Substitutions in an antibody Fv against a Thermicanus DUF2507 domain-containing protein

The starting design was an antibody Fv, with paired heavy and light variable domains, set against a DUF2507 domain-containing protein from Thermicanus. Every structure here was computed, and every gain, loss or tie is an estimate rather than a measurement.

Target sequence: MSQSLIWFRTEVIPLFLEEYEAPLLYWIGKEIAKREKLNDFISLRLYFEKKGLGRLSIKKKEKDHILLLLHDSPTSSASAASVGTFSLECGLVTYAMEELFQQKGEGSVHWTDTQSESPSLEIKVAFLK

Starting design: VH: EVQLVESGGGLVQPGGSLRLSCAASGFTLSHDAMSWVRQAPGKGLEWVSVIDLADDTDYADSVKGRFTISRHNSKNTLYLQMNSLRAEDTAVYYCARDEGPFDVWGQGTTVTVSS VL: DIVMTQSPSFLSASVGDRVTITCRASQGINKNRAWYQQKPGKAPKLLIYATSRLFSGVPSRFSGSGSGTEFTLTISSLQPEDFATYYCQQGFLGTPVTFGQGTKLEIK

Folding the sequences together gives this model.
Amino acid sequence: MSQSLIWFRTEVIPLFLEEYEAPLLYWIGKEIAKREKLNDFISLRLYFEKKGLGRLSIKKKEKDHILLLLHDSPTSSASAASVGTFSLECGLVTYAMEELFQQKGEGSVHWTDTQSESPSLEIKVAFLK
Amino acid sequence: EVQLVESGGGLVQPGGSLRLSCAASGFTLSHDAMSWVRQAPGKGLEWVSVIDLADDTDYADSVKGRFTISRHNSKNTLYLQMNSLRAEDTAVYYCARDEGPFDVWGQGTTVTVSS
Amino acid sequence: DIVMTQSPSFLSASVGDRVTITCRASQGINKNRAWYQQKPGKAPKLLIYATSRLFSGVPSRFSGSGSGTEFTLTISSLQPEDFATYYCQQGFLGTPVTFGQGTKLEIK
Repeated sequence: MSQSLIWFRTEVIPLFLEEYEAPLLYWIGKEIAKREKLNDFISLRLYFEKKGLGRLSIKKKEKDHILLLLHDSPTSSASAASVGTFSLECGLVTYAMEELFQQKGEGSVHWTDTQSESPSLEIKVAFLK
Repeated sequence: EVQLVESGGGLVQPGGSLRLSCAASGFTLSHDAMSWVRQAPGKGLEWVSVIDLADDTDYADSVKGRFTISRHNSKNTLYLQMNSLRAEDTAVYYCARDEGPFDVWGQGTTVTVSS
Repeated sequence: DIVMTQSPSFLSASVGDRVTITCRASQGINKNRAWYQQKPGKAPKLLIYATSRLFSGVPSRFSGSGSGTEFTLTISSLQPEDFATYYCQQGFLGTPVTFGQGTKLEIK
């Protein structure tokens, strides 16, 4: 039961960080992934499982980007959750994909449109140059 | 326990057709990309086909146009439809979970194409 | 297409030896490089992924390294169960996957 953790992530952190929530969480996510040496998909998926962040899948790999889905995130069901809330996960994913493909990228998060399934997030890493 | 079990192999004549099945247990097949890999007798491994979560597919040139990968998510089963079979398609066919590397493999099913 | 060339194709060695198998790609590849072990009549097993990461349950005597177009599998002290055929692999979802031709490791 991580109700207090969900509350902290969705209500406390946004009040504290305001407009800096997304960029700081994104940077923190990248820094954590660097320290944990998350530089491939298997290591990344295992880390998400270990920390209770949800279950990652590779949705699609294109020439200039990769799409991942995040399922069963305990935070995604919270009514206060927003795209900015998941900048931490986005940073973690972005770093790992940059290392795997040896190419700089930019991560973004989108809610999926599927209403008939459990809510999930799409994390896109767009590779630069 | 995560497991993949192939079936549907057998002896078939050149020009014939065969459908391979791969049943997954211990994980949800639709949550991962899936591939077929084959190995001719006494030879190395050859990637055959992949299907991703968006149901986009790709094929080795040697089988493109003749083989079709698909899956049935409610049955948790992957398929390989093989048409216009040739002697060089004779191999053990493995299904594999594609995590970048192939981390889970089935035991394989043998396809023999001969008159 | 990227051609993967393993060297050597055959290797004869004794229990306790240190062995190295090298894989070379015909052009630049990303970090998704893997090594598999296959024993006769069995499916391949993943040993090393992402060039140097040890897969779960694989003994620590196995290691991987490499950069650019060349990467290696090293077994620091051969055990009787290590006599098998080894395959390298490059490629990731959305690109064709190619394997090396294999290296058969036999007891001397």

Binder residues carry H: for the heavy chain or L: for the light chain, and target residues have no prefix. Numbering is sequential along each chain and follows no antibody scheme.

The heavy chain lay along a target strand. H:H31 hydrogen-bonded to R55 and S57, H:L53 rested on I58 and K59, and H:D56 formed a salt bridge with K60, though it was also near the like-charged E62. CDR-H3 faced a helix, where H:E99 and H:P101 touched I42, H:E99 paired with R45, and the positive H:R97 sat close to that same arginine.

On the light chain, L:Y49, L:A50 and L:R53 gathered around D40, in the loop leading into that helix. L:N30 and L:K31 met the helical residues F101 and L100, respectively. L:F92 reached across I58, K61, I66, L100 and F101, with L:L93 beside it on I58.

1. L:Y49F/L:L93G gave a far poorer predicted binder than the start. The framework residue L:Y49 had lain against D40 and I42, and L:L93 in CDR-L3 against I58. The substitutions removed a hydroxyl from one and the whole side chain from the other. The candidate could not be placed on the target with confidence, so neither new contacts nor individual blame could be assigned. The starting design was kept.

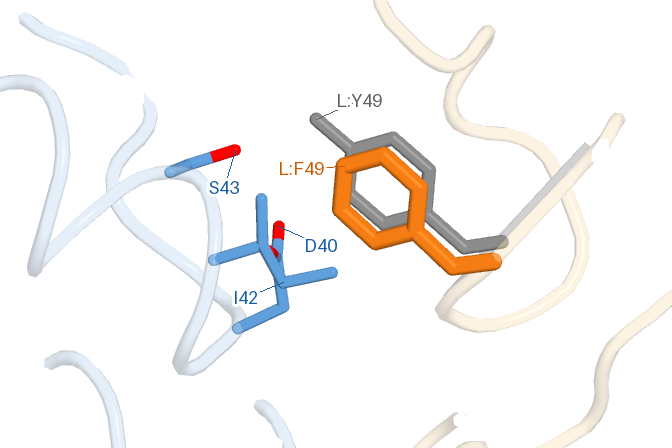
L:Y49F near D40, I42 and S43, with the old side chain in gray, the new one in orange and target residues in blue. Each close-up shows one of several predicted models, with close polar atoms joined by dashes; the description keeps to bonds found in a majority of the models.

2. With H:E99M, the design became a better predicted binder. This CDR-H3 glutamate had touched I42 and formed a salt bridge with R45, whereas methionine lay against F41, I42 and R45. H:D32 took over the pairing with R45, and L:F92 lost contact with I66. A nonpolar side chain probably suited this greasy helix face, particularly with another acid available for the arginine. The substitution was carried forward.

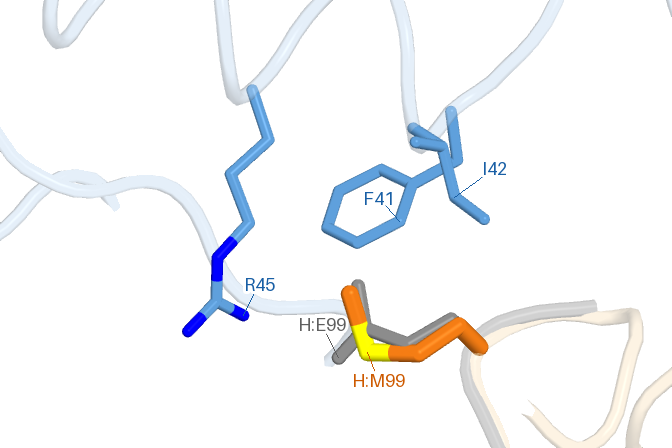
H:E99M with target residues F41, I42 and R45.

3. H:D32P was a much poorer predicted binder than the best design so far. It removed the CDR-H1 aspartate that had just paired with R45, and no reliable binding arrangement emerged. The missing charge may have been responsible, although proline also restricts the backbone and could have distorted the loop. Aspartate stayed.

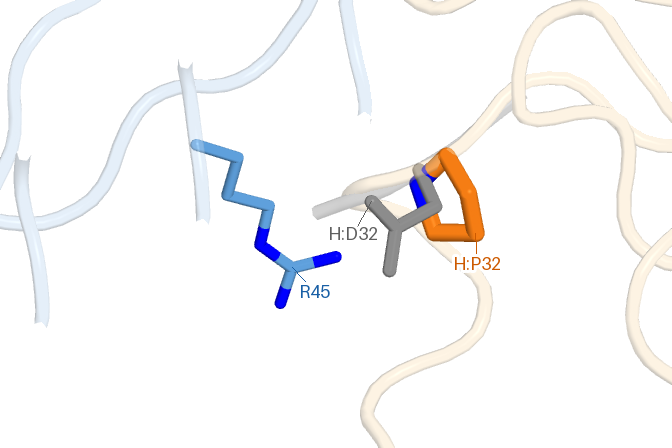
H:D32P with target residue R45.

4. The candidate carrying L:R53K was a better predicted binder. Like arginine, lysine at this CDR-L2 position formed a salt bridge with D40 and hydrogen bonds to N39, S43 and the K37 backbone. Only some packing against S43 disappeared, so the contacts did not explain the gain. The smaller charged tip may simply have fitted this polar site more easily. L:R53K joined H:E99M in the best design so far.

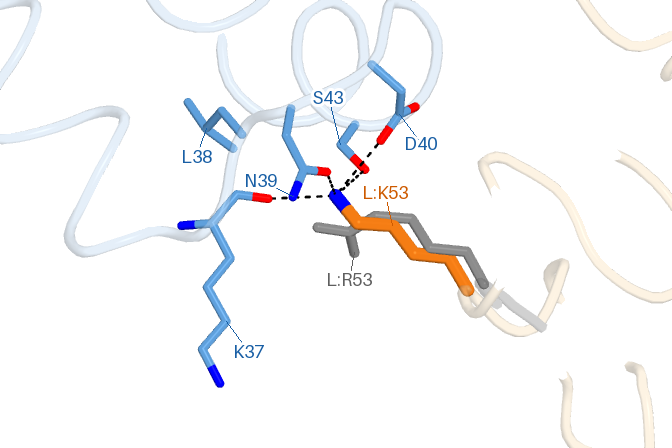
L:R53K with target residues K37, L38, N39, D40 and S43.

5. H:H31L/H:M99E made a far poorer predicted binder. In CDR-H1, leucine lost the histidine's hydrogen bond and packing with R55, showing only a backbone hydrogen bond to S57. The restored glutamate touched F41, I42 and R45 and regained its salt bridge. Undoing the favorable methionine probably contributed, as may the loss of R55 contact, but their shares were unresolved. Both substitutions were dropped.

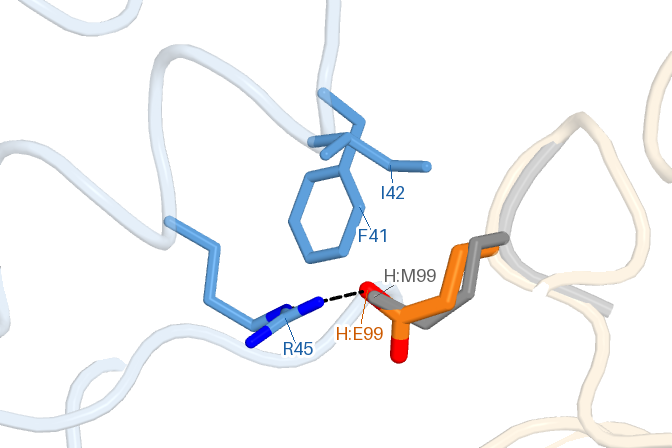
H:M99E with target residues F41, I42 and R45.

6. L:N32L yielded a much poorer predicted binder. Asparagine in CDR-L1 had only grazed L100, while leucine settled against it. That added hydrophobic contact offered no explanation for the loss. Perhaps the asparagine helped shape its loop, and it was retained.

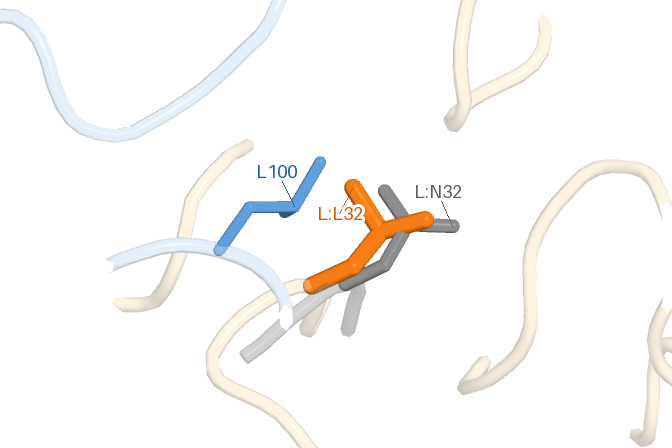
L:N32L with target residue L100.

7. Combining H:D32W/L:K53S produced a far poorer predicted binder. Tryptophan leaned on R45 but could not replace the aspartate's salt bridge. Serine, short and neutral, only brushed D40 and lost the lysine's bonds to K37, N39, D40 and S43. Either loss of charge pairing could have been costly, and neither substitution was kept.

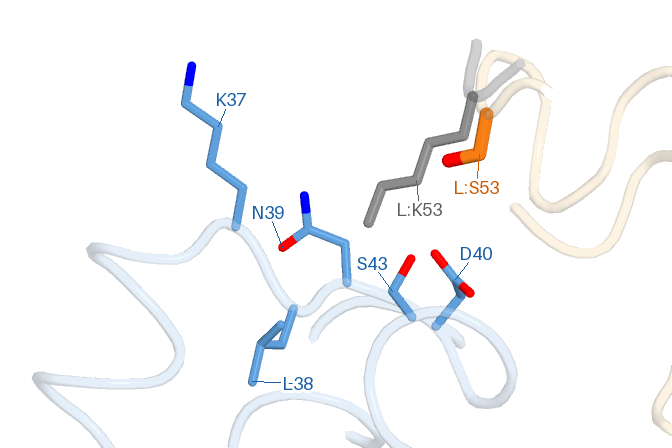
L:K53S with target residues K37, L38, N39, D40 and S43.

8. H:H31Y was about as good a predicted binder as the best design so far. Tyrosine gave up the hydrogen bond to R55 but still lay against it, and made a backbone hydrogen bond to S57. This suggested that a flat ring against the arginine could serve without that particular bond. Histidine remained in place.

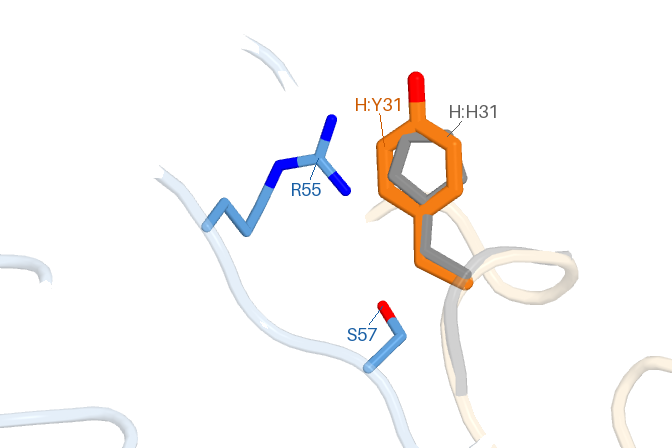
H:H31Y with target residues R55 and S57.

9. The pair H:R97F/L:F92L gave a much poorer predicted binder. Phenylalanine in CDR-H3 removed a positive charge near R45 but made no consistent target contact. In CDR-L3, leucine held only F101, where the ring had also covered I58 and L100. L:Y49 gained a hydrogen bond to S43. Reduced hydrophobic coverage was a plausible cause, though H:R97 might also have supported its own loop. The pair was discarded.

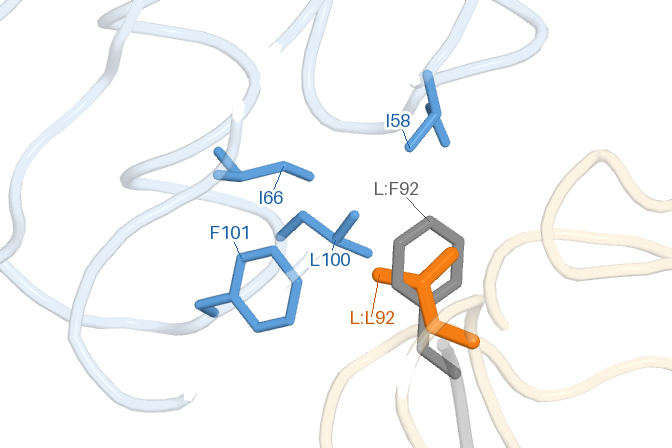
L:F92L with target residues I58, I66, L100 and F101.

10. On its own, H:L53N was a far poorer predicted binder. Asparagine in CDR-H2 still touched I58 and K59, but the backbone-to-backbone hydrogen bond with K59 vanished, and L:F92 came away from I58. Leucine's nonpolar side chain may have seated the loop against the strand so that the backbones could pair. It was kept.

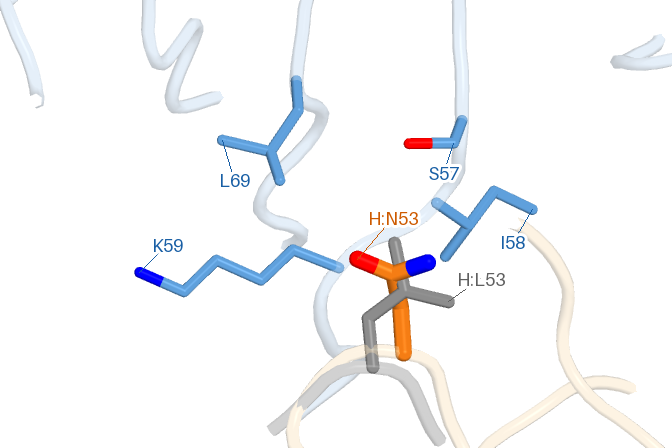
H:L53N with target residues S57, I58, K59 and L69.

11. L:Y49W resulted in a much poorer predicted binder. Tryptophan preserved the packing on D40 and I42 and added a hydrogen bond to D40, so the contacts left the decline unexplained. The larger ring may have been awkward to accommodate at this framework position. Tyrosine stayed.

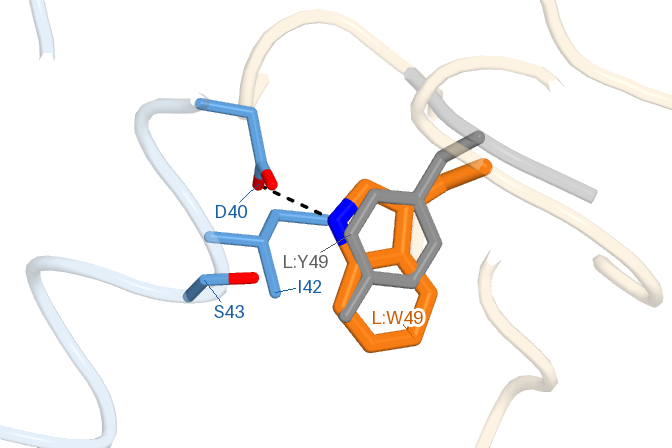
L:Y49W with target residues D40, I42 and S43.

12. L:K31R/L:L93I was a better predicted binder. Lysine in CDR-L1 had by now formed a salt bridge with the target's E99, alongside its packing and backbone hydrogen bond with L100. Arginine kept these, reached N39 and hydrogen-bonded to the E99 backbone. Isoleucine touched I58 as leucine had. Arginine's broad, donor-rich tip offered a possible explanation, but neither substitution was tested alone. Both entered the best design so far.

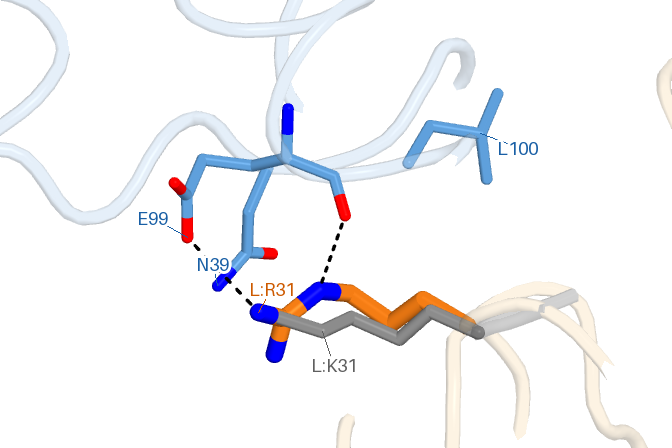
L:K31R with target residues N39, E99 and L100.

13. H:M99Y left the design neither a clearly better nor a clearly poorer predicted binder. Tyrosine covered F41, I42 and R45, as methionine did, and added a hydrogen bond to R45 without evident benefit. The site appeared to accept either uncharged, largely hydrophobic side chain. Methionine was retained.

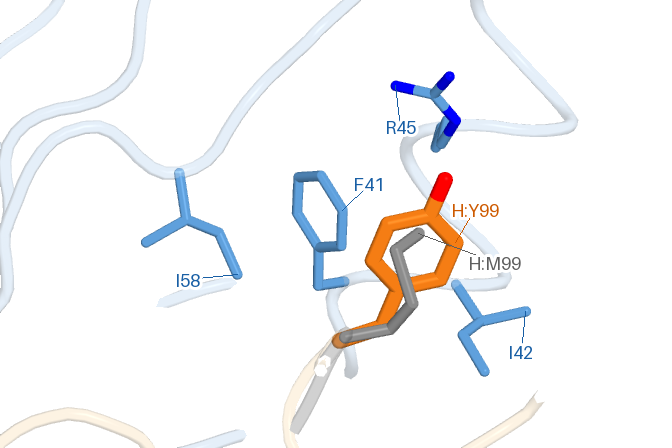
H:M99Y with target residues F41, I42, R45 and I58.

14. With H:D52Y/L:K53P, the candidate was a poorer predicted binder. In CDR-H2, aspartate had grazed K59 and K60, and tyrosine grazed only K59. Proline lost the lysine's salt bridge and hydrogen bonds, leaving faint contact with D40. H:L53 gained packing on S57 and L:F92 on F41, but the H:L53 backbone bond to K59 broke. The lost polar contacts on either chain could have outweighed the new packing, and the pair was set aside.

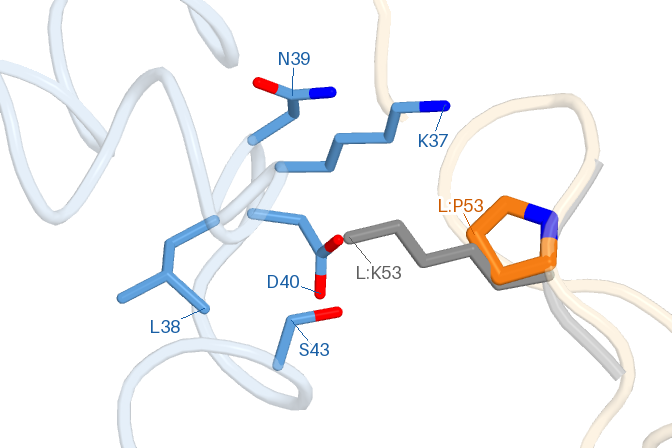
L:K53P with target residues K37, L38, N39, D40 and S43.

15. H:L53N/H:D56T gave a poorer predicted binder. Asparagine only skimmed S57, I58, K59 and L69, again without the backbone bond to K59. Threonine, also in CDR-H2, escaped the like charge of E62 but lost the K60 salt bridge and had no lasting target contact. The loop seemed to have loosened from the strand. The decline was smaller than for H:L53N alone, but the parent design had changed, so threonine could not be credited. Neither substitution was kept.

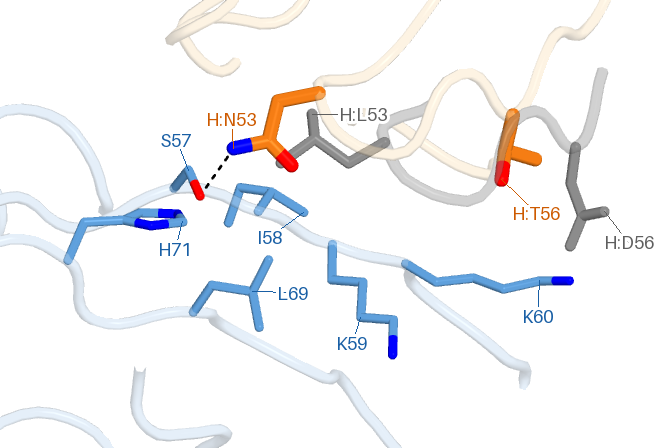
H:L53N/H:D56T with target residues S57, I58, K59, K60, L69 and H71.

The best design overall was candidate 12, carrying H:E99M/L:K31R/L:R53K/L:L93I. It was a far better predicted binder than the start, and its interface was modelled with confidence.

Final design: VH: EVQLVESGGGLVQPGGSLRLSCAASGFTLSHDAMSWVRQAPGKGLEWVSVIDLADDTDYADSVKGRFTISRHNSKNTLYLQMNSLRAEDTAVYYCARDMGPFDVWGQGTTVTVSS VL: DIVMTQSPSFLSASVGDRVTITCRASQGINRNRAWYQQKPGKAPKLLIYATSKLFSGVPSRFSGSGSGTEFTLTISSLQPEDFATYYCQQGFIGTPVTFGQGTKLEIK

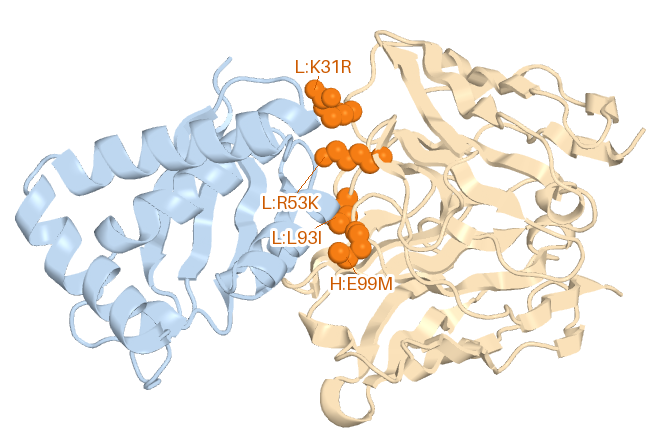
The whole final complex, with the target in pale blue, the binder in pale orange and side chains that differ from the start as orange spheres.

For this target, the predictions favored hydrophobic cover flanked by matched charges. The F41/I42/R45 helix face suited methionine or tyrosine at H:99, with aspartate at H:32 pairing with R45. The loop around D40 suited a long positive side chain at L:53, lysine more than arginine, and tyrosine rather than tryptophan at L:49. Along the strand, the preferred design placed a ring at H:31 against R55, leucine at H:53 on I58 and K59, and aspartate at H:56 opposite K60. Phenylalanine at L:92 spanned I58, L100 and F101, while arginine at L:31 and isoleucine at L:93 were favored as a pair.

The predictions argued against proline at H:32, asparagine at H:53 and leucine at L:32. Combinations that stripped the charge from L:53 or shrank the hydrophobic side chains of CDR-L3 also fared poorly, although those effects were not isolated. An extra contact or hydrogen bond was not in itself a sign of better predicted binding.